Client: The target is a flagellar protein from an unclassified Elusimicrobiota bacterium: MIILHRLNGQAVTINAELIESVESMPDTKVVLISNNQYLVKESPTEIVEKVVEYKRKITGNPPVPPL

My starting nanobody, numbered sequentially, is: EVQLVESGGGLVQAGDSLRLSCTASGRTSGIPVIAWFRQAPGKEREFVSVIRWALGSTDYADSVRGRFSISADSAKNTVYLQMNSLKPEDTAVYYCAVSSAFLLRHYRPPSRYSHWGQGTQVTVSS

Modelled complex:
């Protein structure tokens, strides 16, 4: 999950795994695979960095269950 | 507005190599995804390769994986497609395309790309 901010400042929690695309128009538009769309304050670069960090968190550091 | 110019196409024999270039101009930032497509006579445009700079990732169509390599020189706003071990089946017009969006999913369909070059012909004879 990543936290972004709508243009009015309201926080929104988005599942990073569900993001389809991010584009500047000139405000940042986040499109989910469900086709839901959000206009947010974060830049596309900031959002991509948050997605990359989220992926590192869930792949690099999760506890490995014992066999 | 982004403008794309492909170069490096030509006539070669099977087994030869070529390097295609795609130079972007106009828009100075926000070119997050560049892809190569190709279109053979009588066929639809097909995905060849993609580079997503911000994600540090590349991908290839199965038909070219292991033979083609995509790379970029951000200082020159240029993307390269190194094509090795060319086959007659690789004969096509090659296009570069850009998306104005970061495409986290579904980057293979041509409809996801907003600007296209004019294409460069690659012909591979036996």
């Amino acid at each position: 999950m990543i936290i972004l901010h709508r243009l009015n400042g309201q926080a929104v929690t988005i599942n990073a795994e569900l993001i389809e695309s991010v584009e500047s128009m000139p405000d940042t538009k986040v499109v989910l695979i469900s086709n839901n769309q959000y206009l947010v304050k974060e830049s596309p670069t900031e959002i991509v960095e948050k997605v990359v960090e989220y992926k590192r968190k869930i792949t690099g550091n999760p506890p490995v269950p014992p066999l | 507005e982004v403008q794309l110019v492909e170069s490096g196409g030509g006539l070669v024999q099977a087994g030869d190599s070529l390097r295609l270039s795609c130079t972007a101009s106009g828009r100075t930032s926000g070119i997050p995804v560049i892809a190569w497509f190709r279109q053979a006579p009588g066929k639809e445009r097909e995905f060849v390769s993609v580079i997503r700079w911000a994600l540090g990732s590349t991908d290839y169509a199965d038909s070219v994986r292991g033979r083609f390599s995509i790379s970029a020189d951000s200082a020159k706003n240029t993307v390269y497609l190194q094509m090795n071990s060319l086959k007659p089946e690789d004969t096509a017009v090659y296009y570069c395309a850009v998306s104005s969006a970061f495409l986290l999913r579904h980057y293979r369909p041509p409809s996801r790309y907003s600007h296209w070059g004019q294409g460069t012909q690659v012909t591979v004879s036996s």

Where does it sit?

Consultant: Along a target strand, Glu20 to Glu23, and the helix bearing Val48. All structures and outcomes here are computed, not measured.

Client: Predict the consequence of giving the binder threonine in place of Ala101, tyrosine in place of Arg105 and asparagine in place of His106.

Consultant: Probably weaker engagement, with no reliable pose. In CDR3, Arg105 and His106 hydrogen-bond to the target's Glu17 backbone and Glu20 respectively, which their replacements may fail to do.

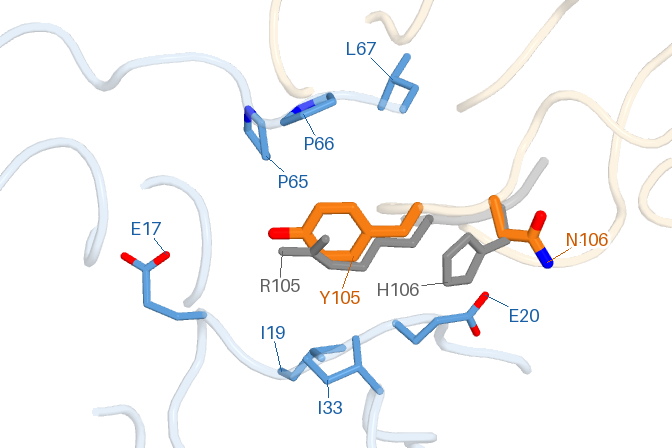
Tyr105 and Asn106 near target Glu17 and Glu20, with old side chains gray, new ones orange and target residues blue. Throughout, dashed lines are the polar contacts of just the one model drawn; only those that persist from model to model count as bonds in the text.

Client: True or false: binding suffers with isoleucine in place of Ala54, valine in place of Phe102, phenylalanine in place of Leu104 and lysine in place of Arg112.

Consultant: False; predicted binding rises sharply, making this mutant the incumbent. Leu104 only grazes the target, whereas Phe104 nestles against its hydrophobic Ile19, Val22, Val48 and Val51 and bonds to Glu20's backbone. Val102 keeps the backbone bond to target Val22, Ile54 the Val48 contact and Lys112 the Glu20 salt bridge. Burying the ring plausibly helps, though no change is isolated.

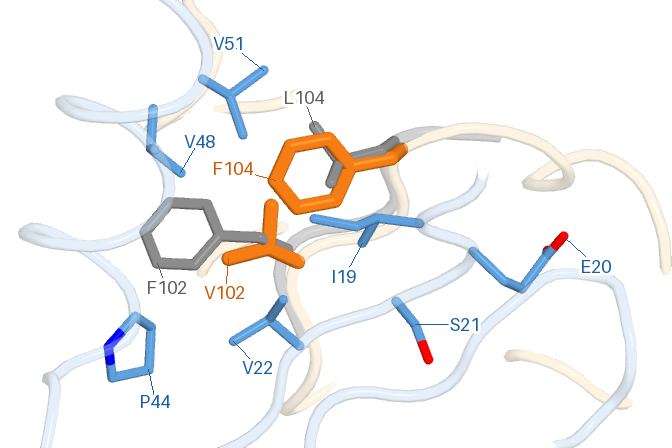
Phe104 and Val102 near target Ile19, Val22, Val48 and Val51.

Client: Does affinity improve with glycine in place of Leu55, phenylalanine in place of Leu103 and tyrosine in place of Phe104?

Consultant: No, predicted affinity plunges, and placement becomes uncertain. Glycine removes the CDR2 side chain touching target Val48, and tyrosine's hydroxyl may suit the greasy patch poorly.

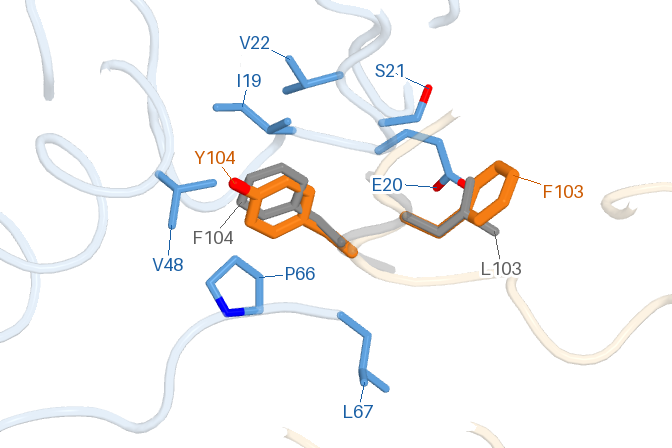
Tyr104 and Phe103 near target Ile19, Ser21 and Val22.

Client: How would tyrosine in place of Ser57, threonine in place of Ala101 and leucine in place of Val102 alter engagement?

Consultant: They greatly weaken modelled engagement, leaving no dependable pose. Ala101 and Val102 lie against the target's Glu23 and Val22, where these larger replacements might disturb backbone pairing.

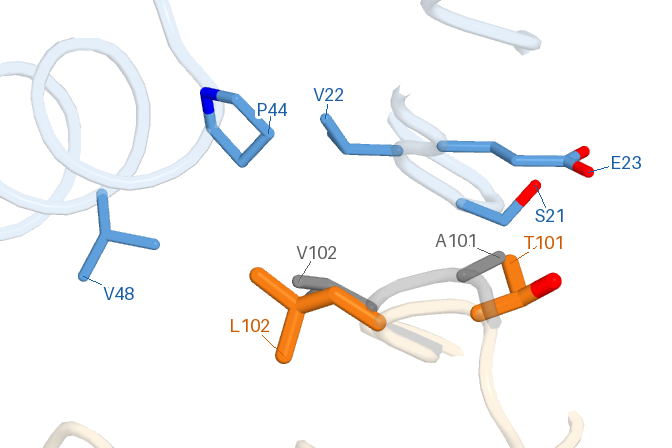
Leu102 and Thr101 near target Val22 and Glu23.

Client: What's the likely effect of valine in place of Leu55, phenylalanine in place of Leu103 and glutamate in place of Arg105?

Consultant: Likely a large loss in binding. Glu105 gains a salt bridge to target Lys55 but forfeits the bonds to Glu17 and Glu20, perhaps repelled by those acids. The shorter Val55 hardly reaches target Val48.

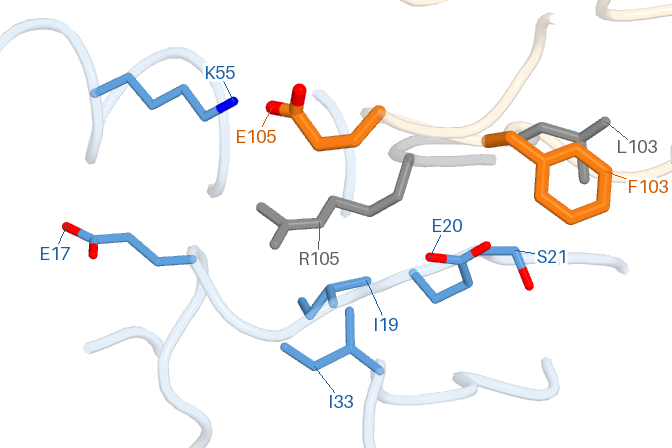
Glu105 and Phe103 near target Glu17, Glu20 and Lys55.

Client: What do threonine in place of Ser100, tyrosine in place of Phe104 and asparagine in place of His106 do to affinity?

Consultant: They lower predicted affinity steeply, with no trustworthy pose. The changes disturb the hydrophobic contact and the hydrogen bonds to target Glu23 and Glu20 together, so blame is unclear.

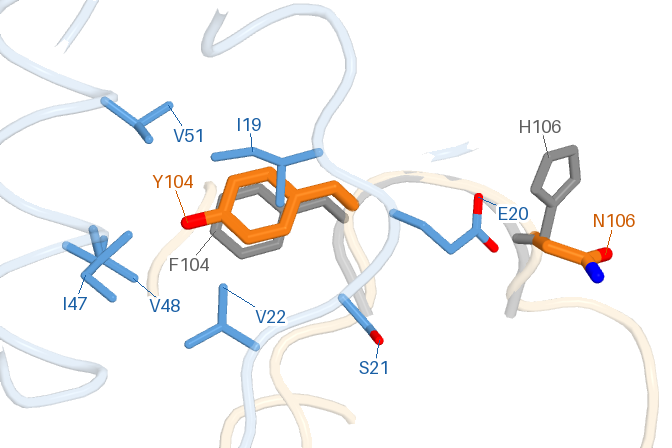
Tyr104 and Asn106 near target Glu20, Val22 and Val48.

Client: Predict the consequence of leucine in place of Gly56, tyrosine in place of Val102 and leucine in place of His106.

Consultant: Probably weaker engagement. Tyr102 adds contacts with target Pro44, Thr45 and Val48, but the binder shifts, Ser100 loses target Glu23, and nonpolar Leu106 abandons Glu20.

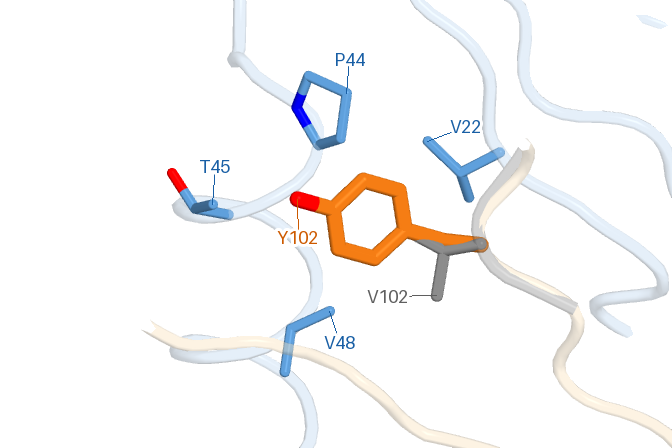
Tyr102 near target Val22, Pro44, Thr45 and Val48.

Client: True or false: threonine in place of Ser57, isoleucine in place of Thr58 and arginine in place of Val102 cost binding.

Consultant: True, predicted binding collapses, with no settled pose. Ser57 and Thr58 only brush the target's tail, so I suspect the charge introduced beside its hydrophobic Val22.

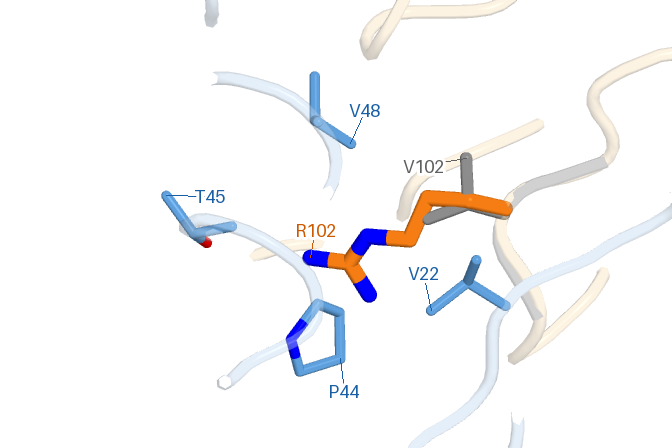
Arg102 near target Val22, Pro44 and Val48.

Client: Does affinity improve with valine in place of Leu55, aspartate in place of Ser57, asparagine in place of Ser100 and isoleucine in place of Leu103?

Consultant: No, predicted affinity drops. Val55 leaves target Val48, and Asn100, although polar, fails to reproduce serine's hydrogen bond to Glu23.

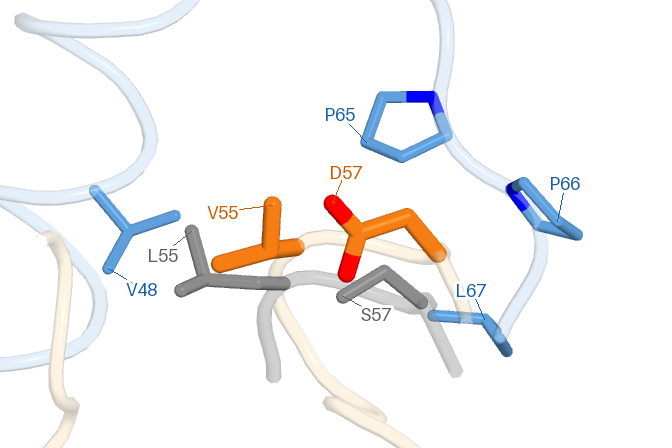
Val55 and Asp57 near target Val48, Pro65 and Leu67.

Client: How would leucine in place of Trp53, lysine in place of Arg105 and arginine in place of His106 alter engagement?

Consultant: They strengthen modelled engagement, and this mutant becomes the incumbent. Where histidine hydrogen-bonds to target Glu20, Arg106 forms a salt bridge and also reaches Ile33's backbone. That may outweigh Lys105 retaining only its backbone bond to Glu20. Position 53 makes no lasting contact either way.

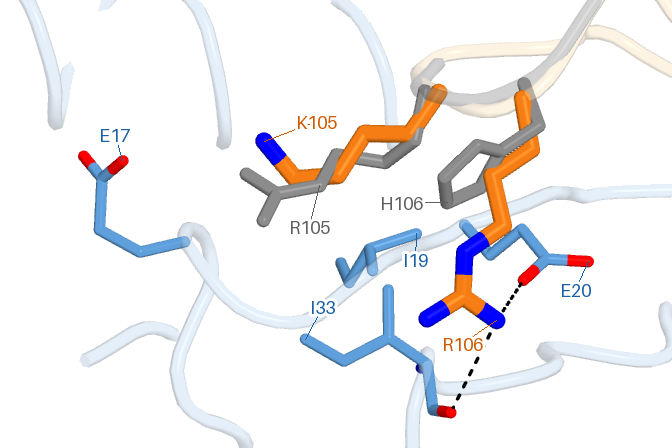
Lys105 and Arg106 near target Glu17, Glu20 and Ile33.

Client: What's the likely effect of isoleucine in place of Leu55, threonine in place of Ser100, leucine in place of Phe104 and glutamate in place of Lys112?

Consultant: Likely a heavy loss, without a credible pose. Glu112 puts like charges together where lysine pairs with target Glu20, and Leu104 presumably covers less hydrophobic surface.

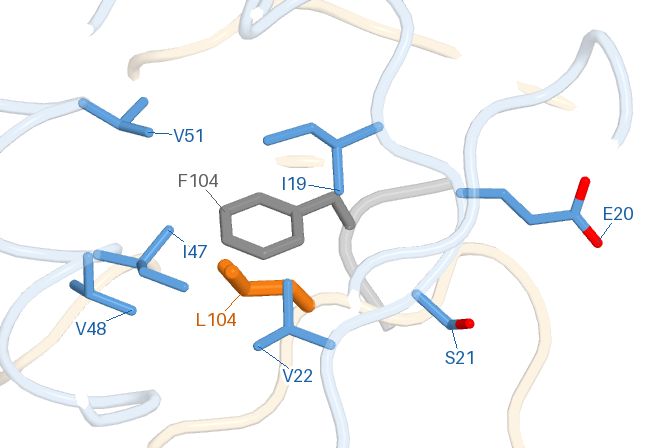
Leu104 near target Ile19, Val22 and Val51.

Client: What do alanine in place of Leu55, phenylalanine in place of Val102, isoleucine in place of Leu103 and glycine in place of Arg106 do to affinity?

Consultant: They lower predicted affinity sharply, leaving placement unresolved. Glycine cannot form the salt bridge to target Glu20, and alanine offers Val48 less surface than leucine.

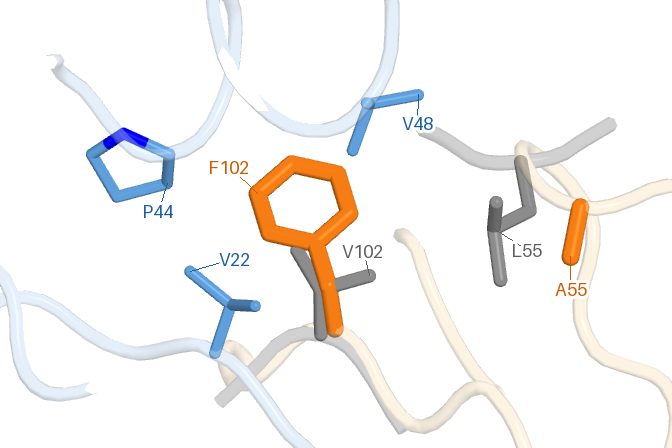
Phe102 and Ala55 near target Val22, Pro44 and Val48.

Client: Predict the consequence of phenylalanine in place of Ser100, valine in place of Phe104 and glycine in place of Lys112.

Consultant: Probably far weaker engagement, with no convincing pose. The hydroxyl serving target Glu23, the ring against its hydrophobic patch and a charge facing Glu20 all disappear.

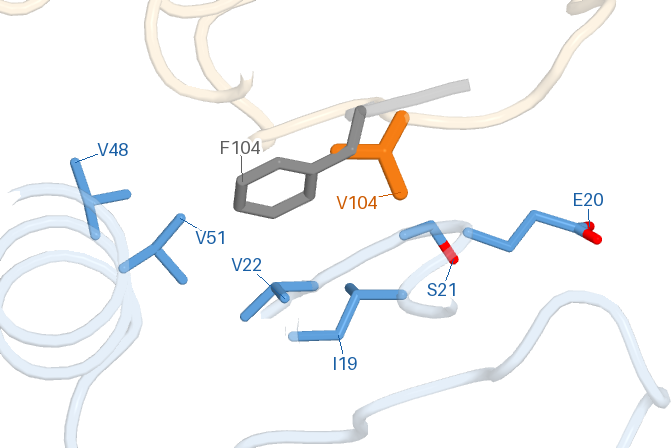
Val104 near target Ile19, Val22 and Val51.

Client: True or false: leucine in place of Val102, leucine in place of Phe104 and arginine in place of Lys105 cost binding.

Consultant: True, predicted binding falls steeply. The backbone bonds survive, and Arg105 reaches target Glu17, but Leu104 loses Val22, Val48 and Val51, while Leu102 also leaves Val48. Backbone pairing alone seems insufficient.

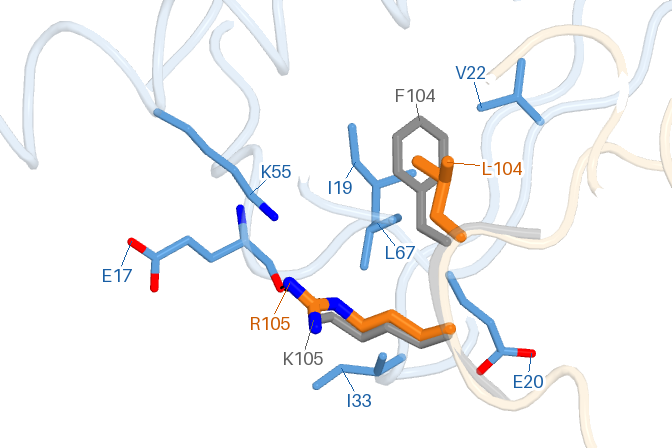
Leu104 and Arg105 near target Glu17, Ile19 and Val22.

Client: Does affinity improve with leucine in place of Ile54, isoleucine in place of Ser100 and phenylalanine in place of Leu103?

Consultant: No, predicted affinity drops. Ile100 touches target Glu23 without hydrogen-bonding, and both Leu54 and Leu55 loosen from target Val48.

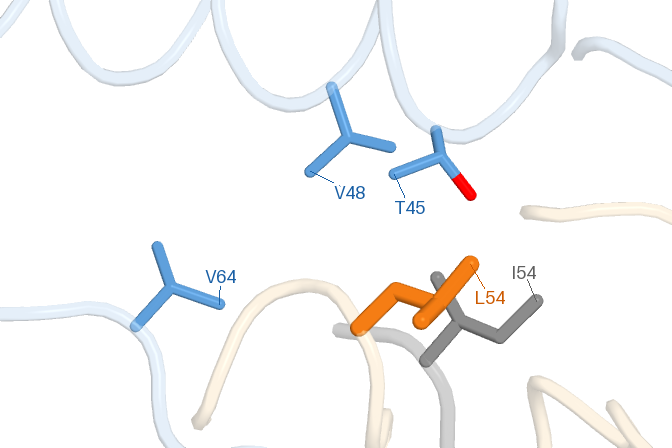
Leu54 near target Thr45 and Val48.

Client: How would glutamate in place of Pro32, threonine in place of Val33 and isoleucine in place of Arg52 alter engagement?

Consultant: They strengthen modelled engagement, giving a new incumbent. Unlike arginine, Ile52 rests against target Leu67, a natural hydrophobic pairing. Ser57 joins it, and Ile54 gains target Thr45. The CDR1 changes make no stable contact, so any contribution from them is unexplained.

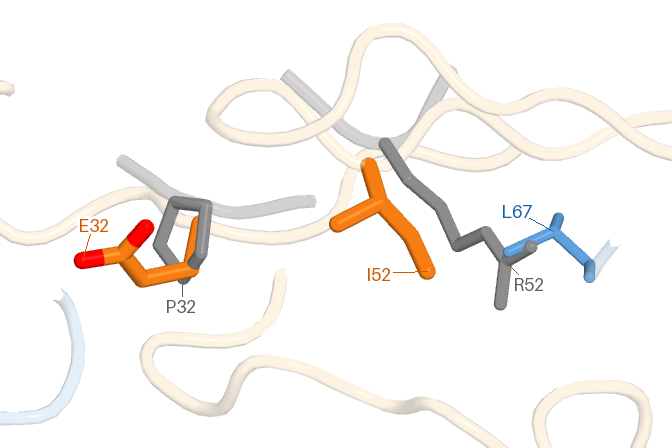
Ile52 and Glu32, shown with target Leu67.

Client: What's the likely effect of phenylalanine in place of Ile54, tyrosine in place of Leu55, tryptophan in place of Phe104 and glutamine in place of Lys105?

Consultant: Likely a large loss. Phe54 and Val102 lose target Val48, and Gln105 removes a positive charge near the target's glutamates. Yet Trp104 reaches additional helix residues, so contacts explain the drop poorly.

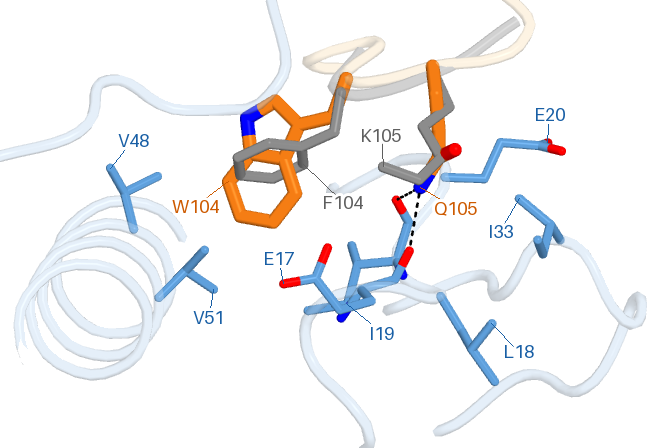
Trp104 and Gln105 near target Glu17, Ile19, Val48 and Val51.

Client: Which design is best overall?

Consultant: The incumbent carrying Ile52, whose confidently modelled interface is predicted to bind far better than the start: EVQLVESGGGLVQAGDSLRLSCTASGRTSGIETIAWFRQAPGKEREFVSVIILILGSTDYADSVRGRFSISADSAKNTVYLQMNSLKPEDTAVYYCAVSSAVLFKRYRPPSKYSHWGQGTQVTVSS

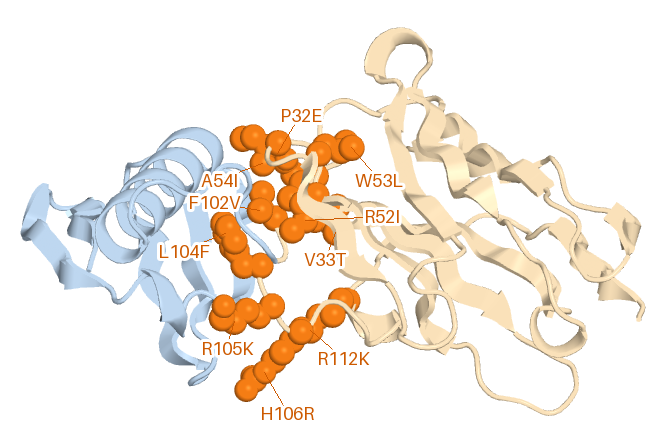
The final complex, with the target pale blue, the binder pale orange and changed side chains as orange spheres.

Client: What does this target want?

Consultant: Although grouped changes blur individual credit, the predictions favor CDR3 pairing with the target strand through Val102, Phe104 and Lys105, with the phenylalanine covering target Ile19, Val22 and Val51. They favor positive side chains at binder positions 105, 106 and 112 around target Glu20, and serine at 100 for Glu23. In CDR2, aliphatic Ile54 and Leu55 suit target Val48, and Ile52 suits Leu67. They argue against acids facing Glu20, shrinking Leu55, enlarging Val102, or replacing Ser100 or Phe104.